# Reworking a Three-Helix Minibinder Against a YbjN Domain-Containing Protein

The target is a YbjN domain-containing protein from Candidatus Phosphoribacter hodrii; the sequence shown may be a single domain of it.

Target sequence: MGFFNNAKLEPTPELAPLTKERIKATLEASSWSYHVDSDGDIGSGWDHGVIWFFTYGNQAEILQVRGIWDGKLSPDDLPQALDVVNEWNCDRLFPKVYARINDEGQLRVISEHTLDYEHGLTDEQLNLHVNTGIATSCQLWERLNEAFPEAAAAAAAE

Starting binder sequence: GVELRQISSEEARERIDSMRENILRIYRRAVSPEDRERVEAAVERGFEEAGGLEEDFDDLSPEEQQRRLQRIYTRLVQAALSGLQRR

Backbone model:
Amino acid sequence: MGFFNNAKLEPTPELAPLTKERIKATLEASSWSYHVDSDGDIGSGWDHGVIWFFTYGNQAEILQVRGIWDGKLSPDDLPQALDVVNEWNCDRLFPKVYARINDEGQLRVISEHTLDYEHGLTDEQLNLHVNTGIATSCQLWERLNEAFPEAAAAAAAE
Amino acid sequence: GVELRQISSEEARERIDSMRENILRIYRRAVSPEDRERVEAAVERGFEEAGGLEEDFDDLSPEEQQRRLQRIYTRLVQAALSGLQRR
């Protein structure tokens, strides 16, 4: 068995543990600015929302790219928001999208692109996860701006 | 965090080319194999209209350059969606 291993000519991509440092390096390589808040969470501001890069799990092995649309809806908008969100989720592989009333009584729309990297990931996998979460959040926000033009206009004025 | 620096227009165009490639990778996964060539050609045409770098780029502060690149990326995502939406 061991005497056949010399036939490989091209290296395979290496799997490595997910870390916040690798997430920051990926954002830098993609030319995206970011900030790190007092809790150590990585965030990036965009025209129509904010994108957060959370890690979860006992070994920080789960990456969630969370988009928060800057529109602030009334709880009265919930039936319409659920229709938009449900239609999105029916037609897309990702991200997961939901509407929730926050502690300030605002209805907000959230997207999450979450994967488990218990066994590590390549730099190419990380790049794809990060940029998929960003691109699809931007796509979602344009749809939300069209569905809720008054909330979009109010957010832009702030 | 890393501090922003000004970049040249040539470097920015290289980054925009990388953005286009990444966006295609993200969205081609949702296109049937039989439609891929047609959809990618439509998306590439949209990219050429959306992704141009404005002449004032070298005059912008690093923060303004970042905001400009984010807006170009958003336009490229929208161009890709237009190419994906066949009638």

Nothing here was tested at the bench: the structures and every effect on binding are a model's predictions.

1. The first variant carries one edit to the starting design, Ile26→Leu. Ile26 lies in the binder's helix 1, where its side chain rests against the target's Asn131 and Thr132. Following Ile26→Leu, this binder is predicted to bind the target far more weakly. The model no longer settles on a dependable placement, so no contacts for Leu26 can be read. Leucine matches isoleucine in size and polarity but branches at a different point along the chain, so shape may be what matters here. The starting design remains the best design so far.

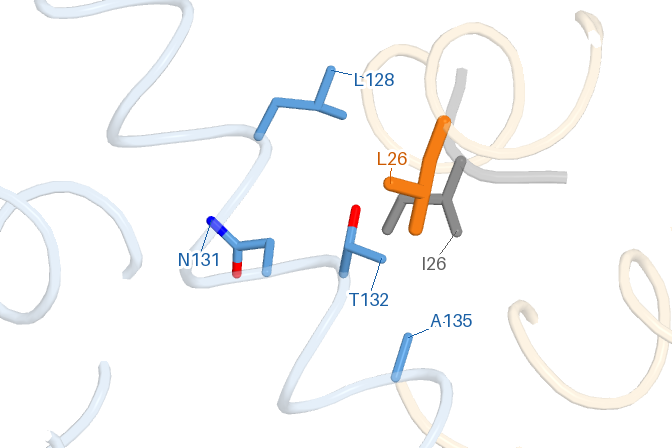
Ile26→Leu, old side chain gray, new one orange and target residues blue, including Asn131 and Thr132, with the variant laid onto the earlier design's pose. Only one of the repeated predictions is pictured each time, with dashes for its possible hydrogen bonds; some don't hold up in repeat predictions, and the text doesn't count them.

2. The next variant combines Val2→Leu/Tyr73→Phe/Arg86→Asp. Val2, in the loop before helix 1, touches the target's Glu28. Tyr73, in helix 3, lies against Trp32, Trp46, Ile134 and Ala135. Arg86, near the chain's end, has no steady contact with the target. Val2→Leu/Tyr73→Phe/Arg86→Asp leaves the predicted hold of the binder on the target, versus the best design so far, tighter. Leu2 now reaches Tyr34 as well as Glu28; Phe73 keeps both tryptophans and Ala135 but not Ile134; Asp86 still touches nothing steadily. A likely reason is that phenylalanine keeps the aromatic ring and sheds a polar hydroxyl among largely nonpolar neighbors, but the three edits were not separated. All three are carried forward.

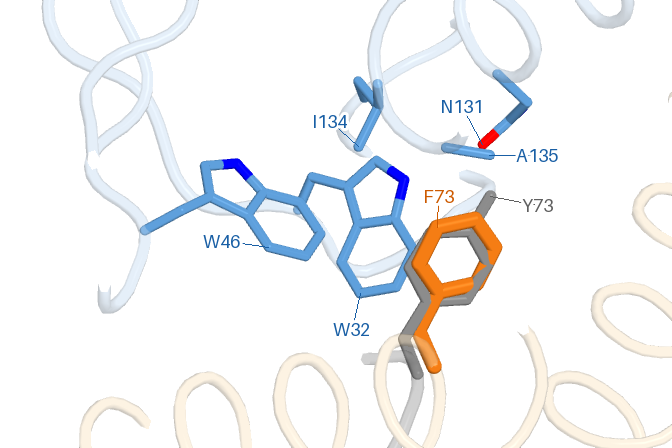
Tyr73→Phe beside the target's Trp32, Trp46, Asn131, Ile134 and Ala135.

3. This variant brings Ile26→Gln/Leu69→Tyr/Leu81→Gln. Ile26 still meets the target's Asn131 and Thr132. Leu69, in helix 3, only grazes Ser31 and Trp32, while Leu81, further along that helix, rests on Gln139. Ile26→Gln/Leu69→Tyr/Leu81→Gln probably impairs binding severely, in the model's estimate. Gln26 moves to Leu128, Tyr69 gains fuller contact with Ser30, Ser31 and Trp32, and Gln81 stays on Gln139. Elsewhere, the binder's Asn22 loses its hydrogen bond to Asn127. A polar side chain against Leu128 may be part of the cost, though the edits cannot be told apart. The best design so far is unchanged.

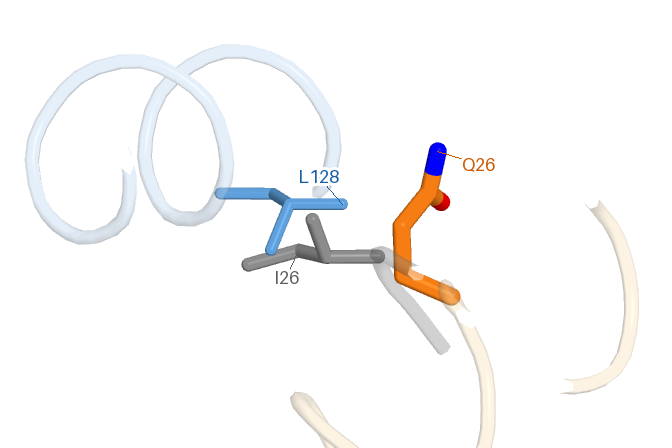
Ile26→Gln beside the target's Leu128, with the old binder laid onto the new pose.

4. Here the single edit is Thr74→Val. Thr74 sits in helix 3, next to Phe73, and makes only marginal contact with the target's Trp46 and Cys138. If we introduce Thr74→Val, what we will see, the model predicts, is tighter binding. Val74 now lies firmly against both residues. Valine is close to threonine in size but has a methyl group in place of the hydroxyl, which probably suits the nonpolar surface of Trp46 and Cys138. Because the edit stands alone, the predicted gain belongs to it. Val74 is carried forward.

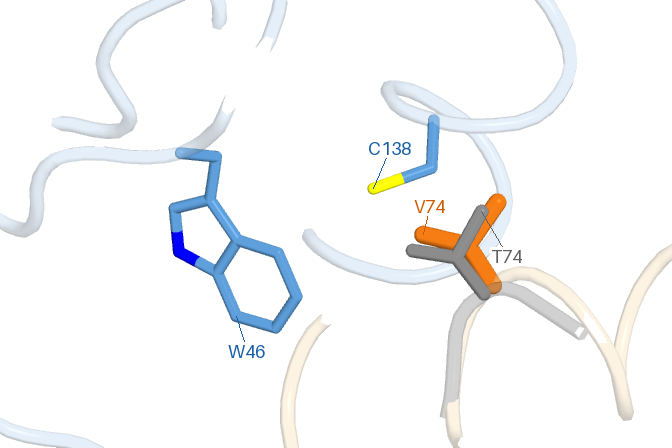
Thr74→Val beside the target's Trp46 and Cys138.

5. Three positions change in this variant. Ile26 contacts the target's Asn131 and Thr132; Arg67, in helix 3, comes only marginally near Asp47; Gln70, one helical turn further on, lies against Trp32 and Trp46 and hydrogen-bonds to the backbone of Gly45. Change: Ile26→Leu/Arg67→Tyr/Gln70→Tyr. Effect on the binder's predicted hold on the target: much looser. No reliable placement emerges, so the new contacts are unknown. Tyrosine at 70 is bulkier than glutamine and may not fit while keeping the Gly45 bond, but the blame cannot be divided. The best design so far stands.

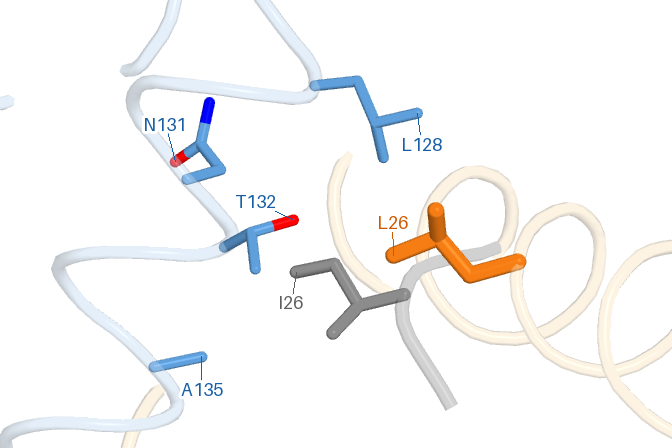
Ile26→Leu beside the target's Leu128, Asn131, Thr132 and Ala135, with the variant laid onto the earlier design's pose.

6. Ile26→Leu now appears by itself on the best design so far, which carries Leu2, Phe73, Val74 and Asp86. Ile26 again touches the target's Asn131 and Thr132. In the Ile26→Leu variant, predicted recognition of the target is much poorer. This time a pose can be read, and it has shifted: Leu26 leans on Leu128 instead, Gln78 gains a hydrogen bond to Glu142, and the bonds from Asn22 to Asn127 and from Tyr27 to Gln139 disappear. As the two side chains are equally nonpolar, the difference in branching is again the likeliest cause. The best design so far keeps Ile26.

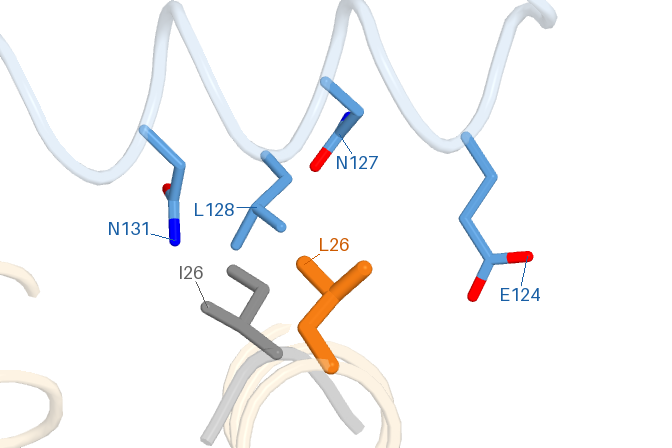
Ile26→Leu beside the target's Glu124, Asn127, Leu128 and Asn131, with the old binder laid onto the new pose.

7. The edit is Gln66→Asn, near the start of helix 3. Gln66 hydrogen-bonds to the backbone of the target's Ser31 and lies against Trp32 and Ser33. Following Gln66→Asn, this binder is predicted to bind the target more weakly. Asn66 bonds to Ser33, both side chain and backbone, but gives up Ser31 and Trp32. Asparagine carries the same amide on a shorter chain, so lost reach is the probable reason. The best design so far retains Gln66.

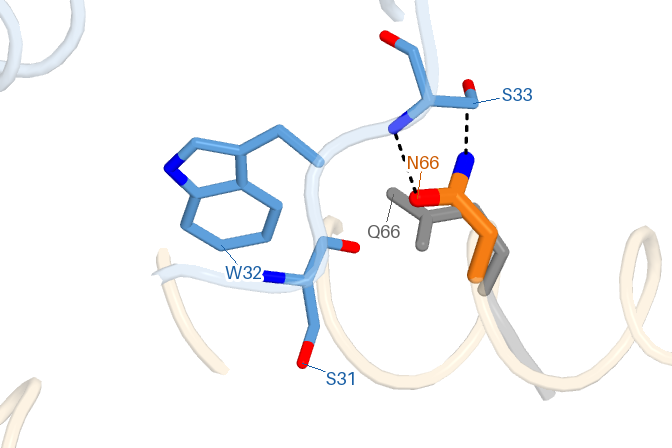
Gln66→Asn beside the target's Ser31, Trp32 and Ser33.

8. Next comes Leu4→Ile/Arg15→Asn/Leu81→Met. Leu4, in the opening loop, rests on the target's Ser33; Arg15, in helix 1, both hydrogen-bonds to Ser31 and lies against it; Leu81 covers Gln139. Leu4→Ile/Arg15→Asn/Leu81→Met leaves the predicted hold of the binder on the target, versus the best design so far, far looser. Ile4 and Met81 keep their partners, and Asn15 keeps the bond to Ser31 but not the broader contact. The shorter side chain at 15 may contribute, yet contacts this similar do not account for so large a drop. None of the three is adopted.

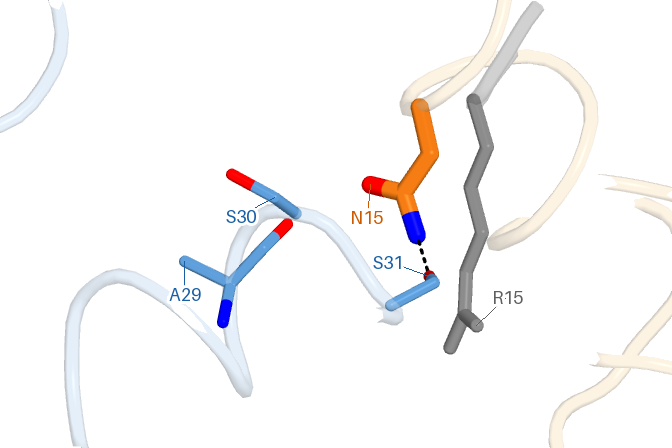
Arg15→Asn beside the target's Ala29, Ser30 and Ser31.

9. This variant holds Arg29→His/Phe73→Leu/Leu81→His. Arg29, in helix 1, touches the target's Phe94 and Leu128 and hydrogen-bonds to Thr132. Phe73 lies against Trp32, Trp46 and Ala135, and Leu81 against Gln139. Arg29→His/Phe73→Leu/Leu81→His probably impairs binding greatly, as modelled. The placement is too uncertain for new contacts to be read. Losing the aromatic ring between two tryptophans is one plausible cost, but it is mixed with two others. The best design so far is kept.

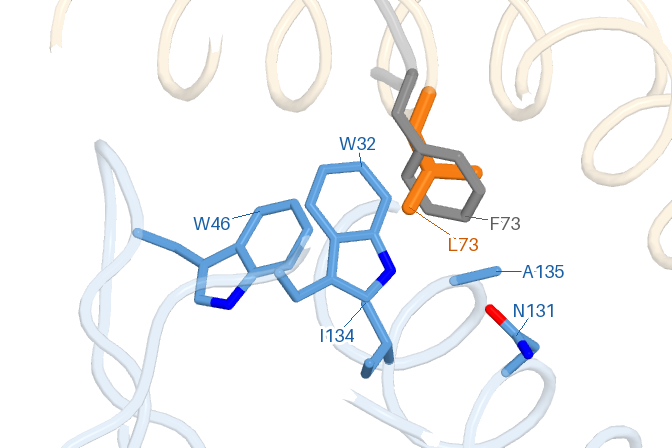
Phe73→Leu beside the target's Trp32, Trp46, Asn131, Ile134 and Ala135.

10. Ile26→Glu/Arg45→Glu/Phe73→Gln comes next. Ile26 and Phe73 hold the contacts already described, with Asn131 and Thr132 and with Trp32, Trp46 and Ala135. Arg45, in helix 2, has no steady contact with the target. If we introduce Ile26→Glu/Arg45→Glu/Phe73→Gln, what we will see, by prediction, is much looser binding. Again the model finds no trustworthy pose. Two nonpolar contact residues have become polar, one of them charged, which probably suits this surface badly, though their shares are unknown. The edits are dropped.

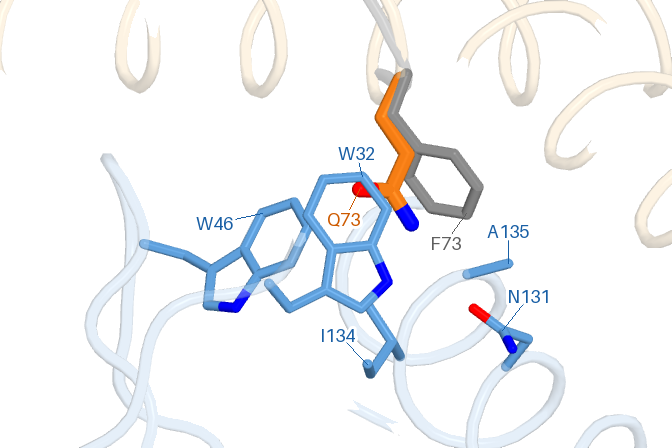
Phe73→Gln beside the target's Trp32, Trp46, Asn131, Ile134 and Ala135, with the variant laid onto the earlier design's pose.

11. Three contact residues are replaced together. Leu2 touches the target's Glu28 and Tyr34, Arg25 in helix 1 lies against Leu128, and Phe73 covers Trp32, Trp46 and Ala135. Change: Leu2→Gln/Arg25→Gln/Phe73→Leu. Effect on the binder's predicted hold on the target: much looser. No contacts can be read with confidence. The variant loses a nonpolar side chain, a positive charge and an aromatic ring at once, and any of these could matter. The best design so far is unaltered.

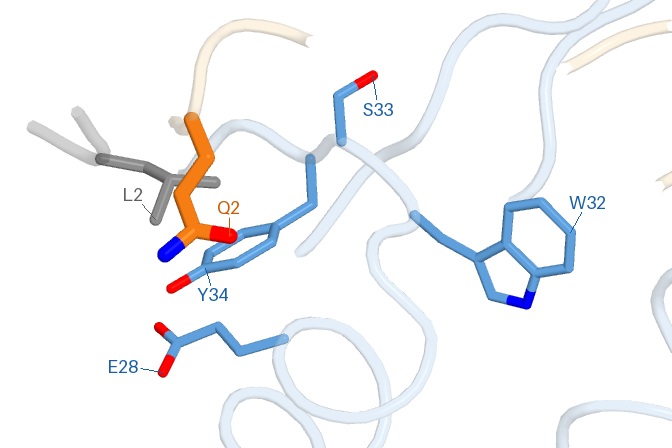
Leu2→Gln beside the target's Glu28, Trp32, Ser33 and Tyr34.

12. Ile26→Pro is made alone, again replacing the side chain that meets the target's Asn131 and Thr132. In the Ile26→Pro variant, predicted recognition of the target is poorer. The pose shifts, and Pro26 merely skims Glu124. Arg29 gains a salt bridge with Glu124, but Arg15 loses its hydrogen bond to Ser31 and Asn22 its bond to Asn127. Proline lacks the backbone hydrogen that helices use, so it probably disturbs helix 1 as well as removing the isoleucine contact. Ile26 stays.

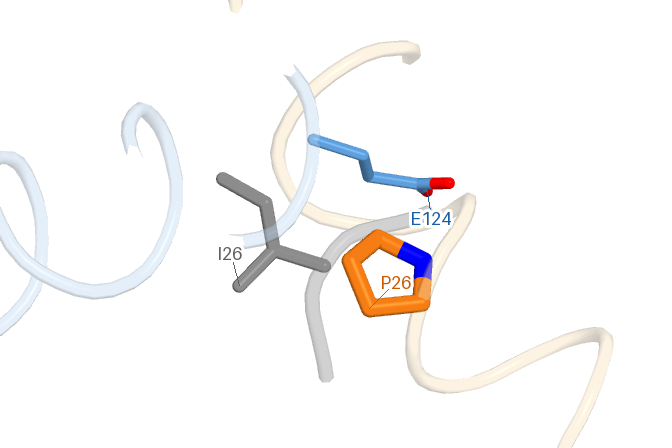
Ile26→Pro beside the target's Glu124, with the old binder laid onto the new pose.

13. Asp17→Ala/Glu21→Asp/Gly83→Val changes three residues without steady target contacts: two in helix 1 and one late in helix 3. Following Asp17→Ala/Glu21→Asp/Gly83→Val, this binder is predicted to bind the target more strongly. The new side chains do not touch the target steadily either, but the pose shifts. Leu2 trades Tyr34 for Ser31, Arg15 now hydrogen-bonds to the backbone of Ser31, and Ile26 moves from Asn131 to Asn127. The gain may come through the binder's own helices, since alanine and valine generally favor helix more than aspartate and glycine, respectively; the contacts alone do not settle it. All three edits are carried forward.

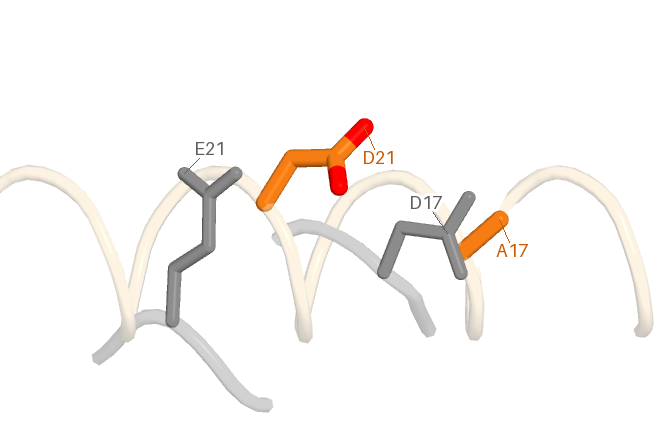
Asp17→Ala and Glu21→Asp in helix 1, with no target residue close enough to be drawn.

14. The edits are Arg36→Phe/Arg71→Lys/Phe73→Trp. Arg36, in helix 2, has no steady target contact; Arg71, in helix 3, forms a salt bridge with the target's Asp47; Phe73 now lies against Trp32, Trp46, Asn131 and Ile134. Arg36→Phe/Arg71→Lys/Phe73→Trp leaves the predicted hold of the binder on the target, versus the best design so far, looser. Lys71 keeps the salt bridge and Trp73 the same four neighbors, while Phe36 touches nothing steadily. However, Leu2 leaves Glu28, and hydrogen bonds from Asn22 to Asn127 and from Tyr27 to the backbone of Thr132 are lost. The larger tryptophan may push helix 1 out of place, but no edit is isolated. None is kept.

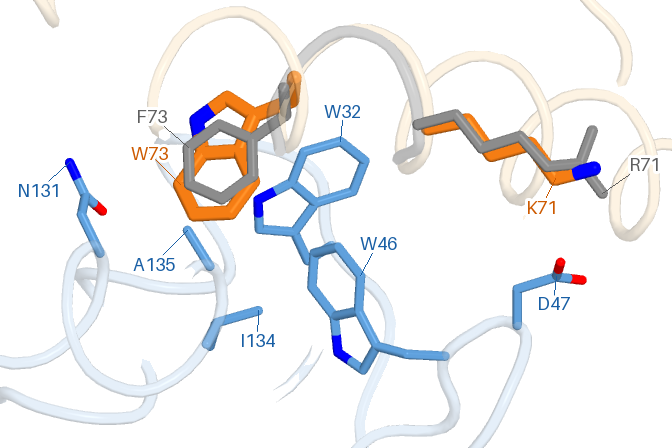
Phe73→Trp and Arg71→Lys beside the target's Trp32, Trp46, Asp47, Asn131, Ile134 and Ala135.

15. Tyr27→Ile is a single edit in helix 1. Tyr27 lies against the target's Leu128 and Asn131 and hydrogen-bonds to Thr132, at both side chain and backbone. Tyr27→Ile probably impairs binding heavily, according to the model. Ile27 has no steady contact with the target, and the pose shifts, with Ile26 leaving Asn127. Isoleucine has neither the ring nor the hydroxyl of tyrosine, so it cannot replace those hydrogen bonds. Tyr27 is retained.

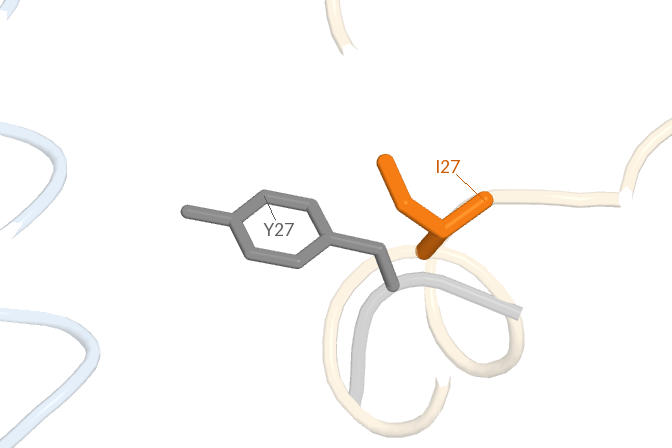
Tyr27→Ile, with the old binder laid onto the new pose and no target residue close enough to be drawn.

The overall best is the design reached with Asp17→Ala/Glu21→Asp/Gly83→Val, which also carries Val2→Leu, Tyr73→Phe, Thr74→Val and Arg86→Asp. Its predicted binding is far stronger than that of the starting design.

Best binder sequence: GLELRQISSEEARERIASMRDNILRIYRRAVSPEDRERVEAAVERGFEEAGGLEEDFDDLSPEEQQRRLQRIFVRLVQAALSVLQDR

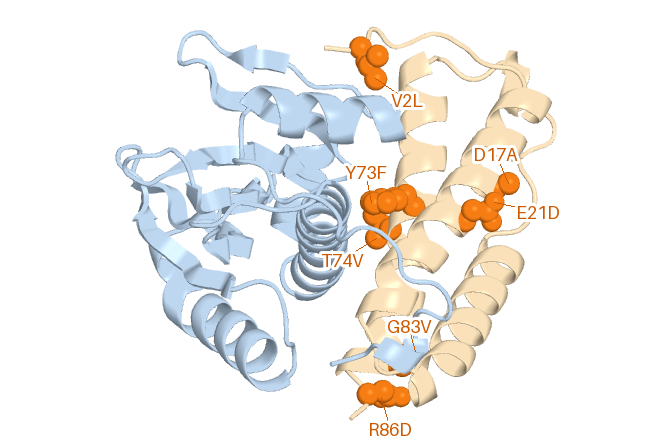
The whole complex, target pale blue and binder pale orange, with the side chains that differ from the start as orange spheres.

## What this target wants from a binder

The predictions favor a binder that sets helices 1 and 3 against the target. At the center of helix 3, position 73 faces Trp32 and Trp46 and seems to want a phenylalanine. Leucine, glutamine and tryptophan all appeared there in weaker variants, though always with other edits. Next to it, position 74 favors a small nonpolar side chain against Trp46 and Cys138, a lesson that rests on a single edit.

In helix 1, position 26 favors isoleucine. Leucine alone was predicted to be much worse on two backgrounds, and proline alone was also worse; glutamine and glutamate fared badly in company. Position 27 favors tyrosine, which offers both a ring and a hydrogen-bonding group near Leu128 and Thr132. Position 66 favors glutamine, long enough to reach beyond Ser33.

Charge deserves attention too. The target's Asp47, Glu124 and Glu142 are modelled in salt bridges with the best design's Arg71, Arg25 and Arg29, and Arg75, respectively. Keeping positive charge there is sensible, although no edit tested it alone.

What to avoid, on these predictions, is a shortened side chain at 66, a reshaped one at 26, or the loss of the tyrosine at 27. Residues away from the interface still deserve care: edits at 17, 21 and 83 together improved predicted binding without touching the target.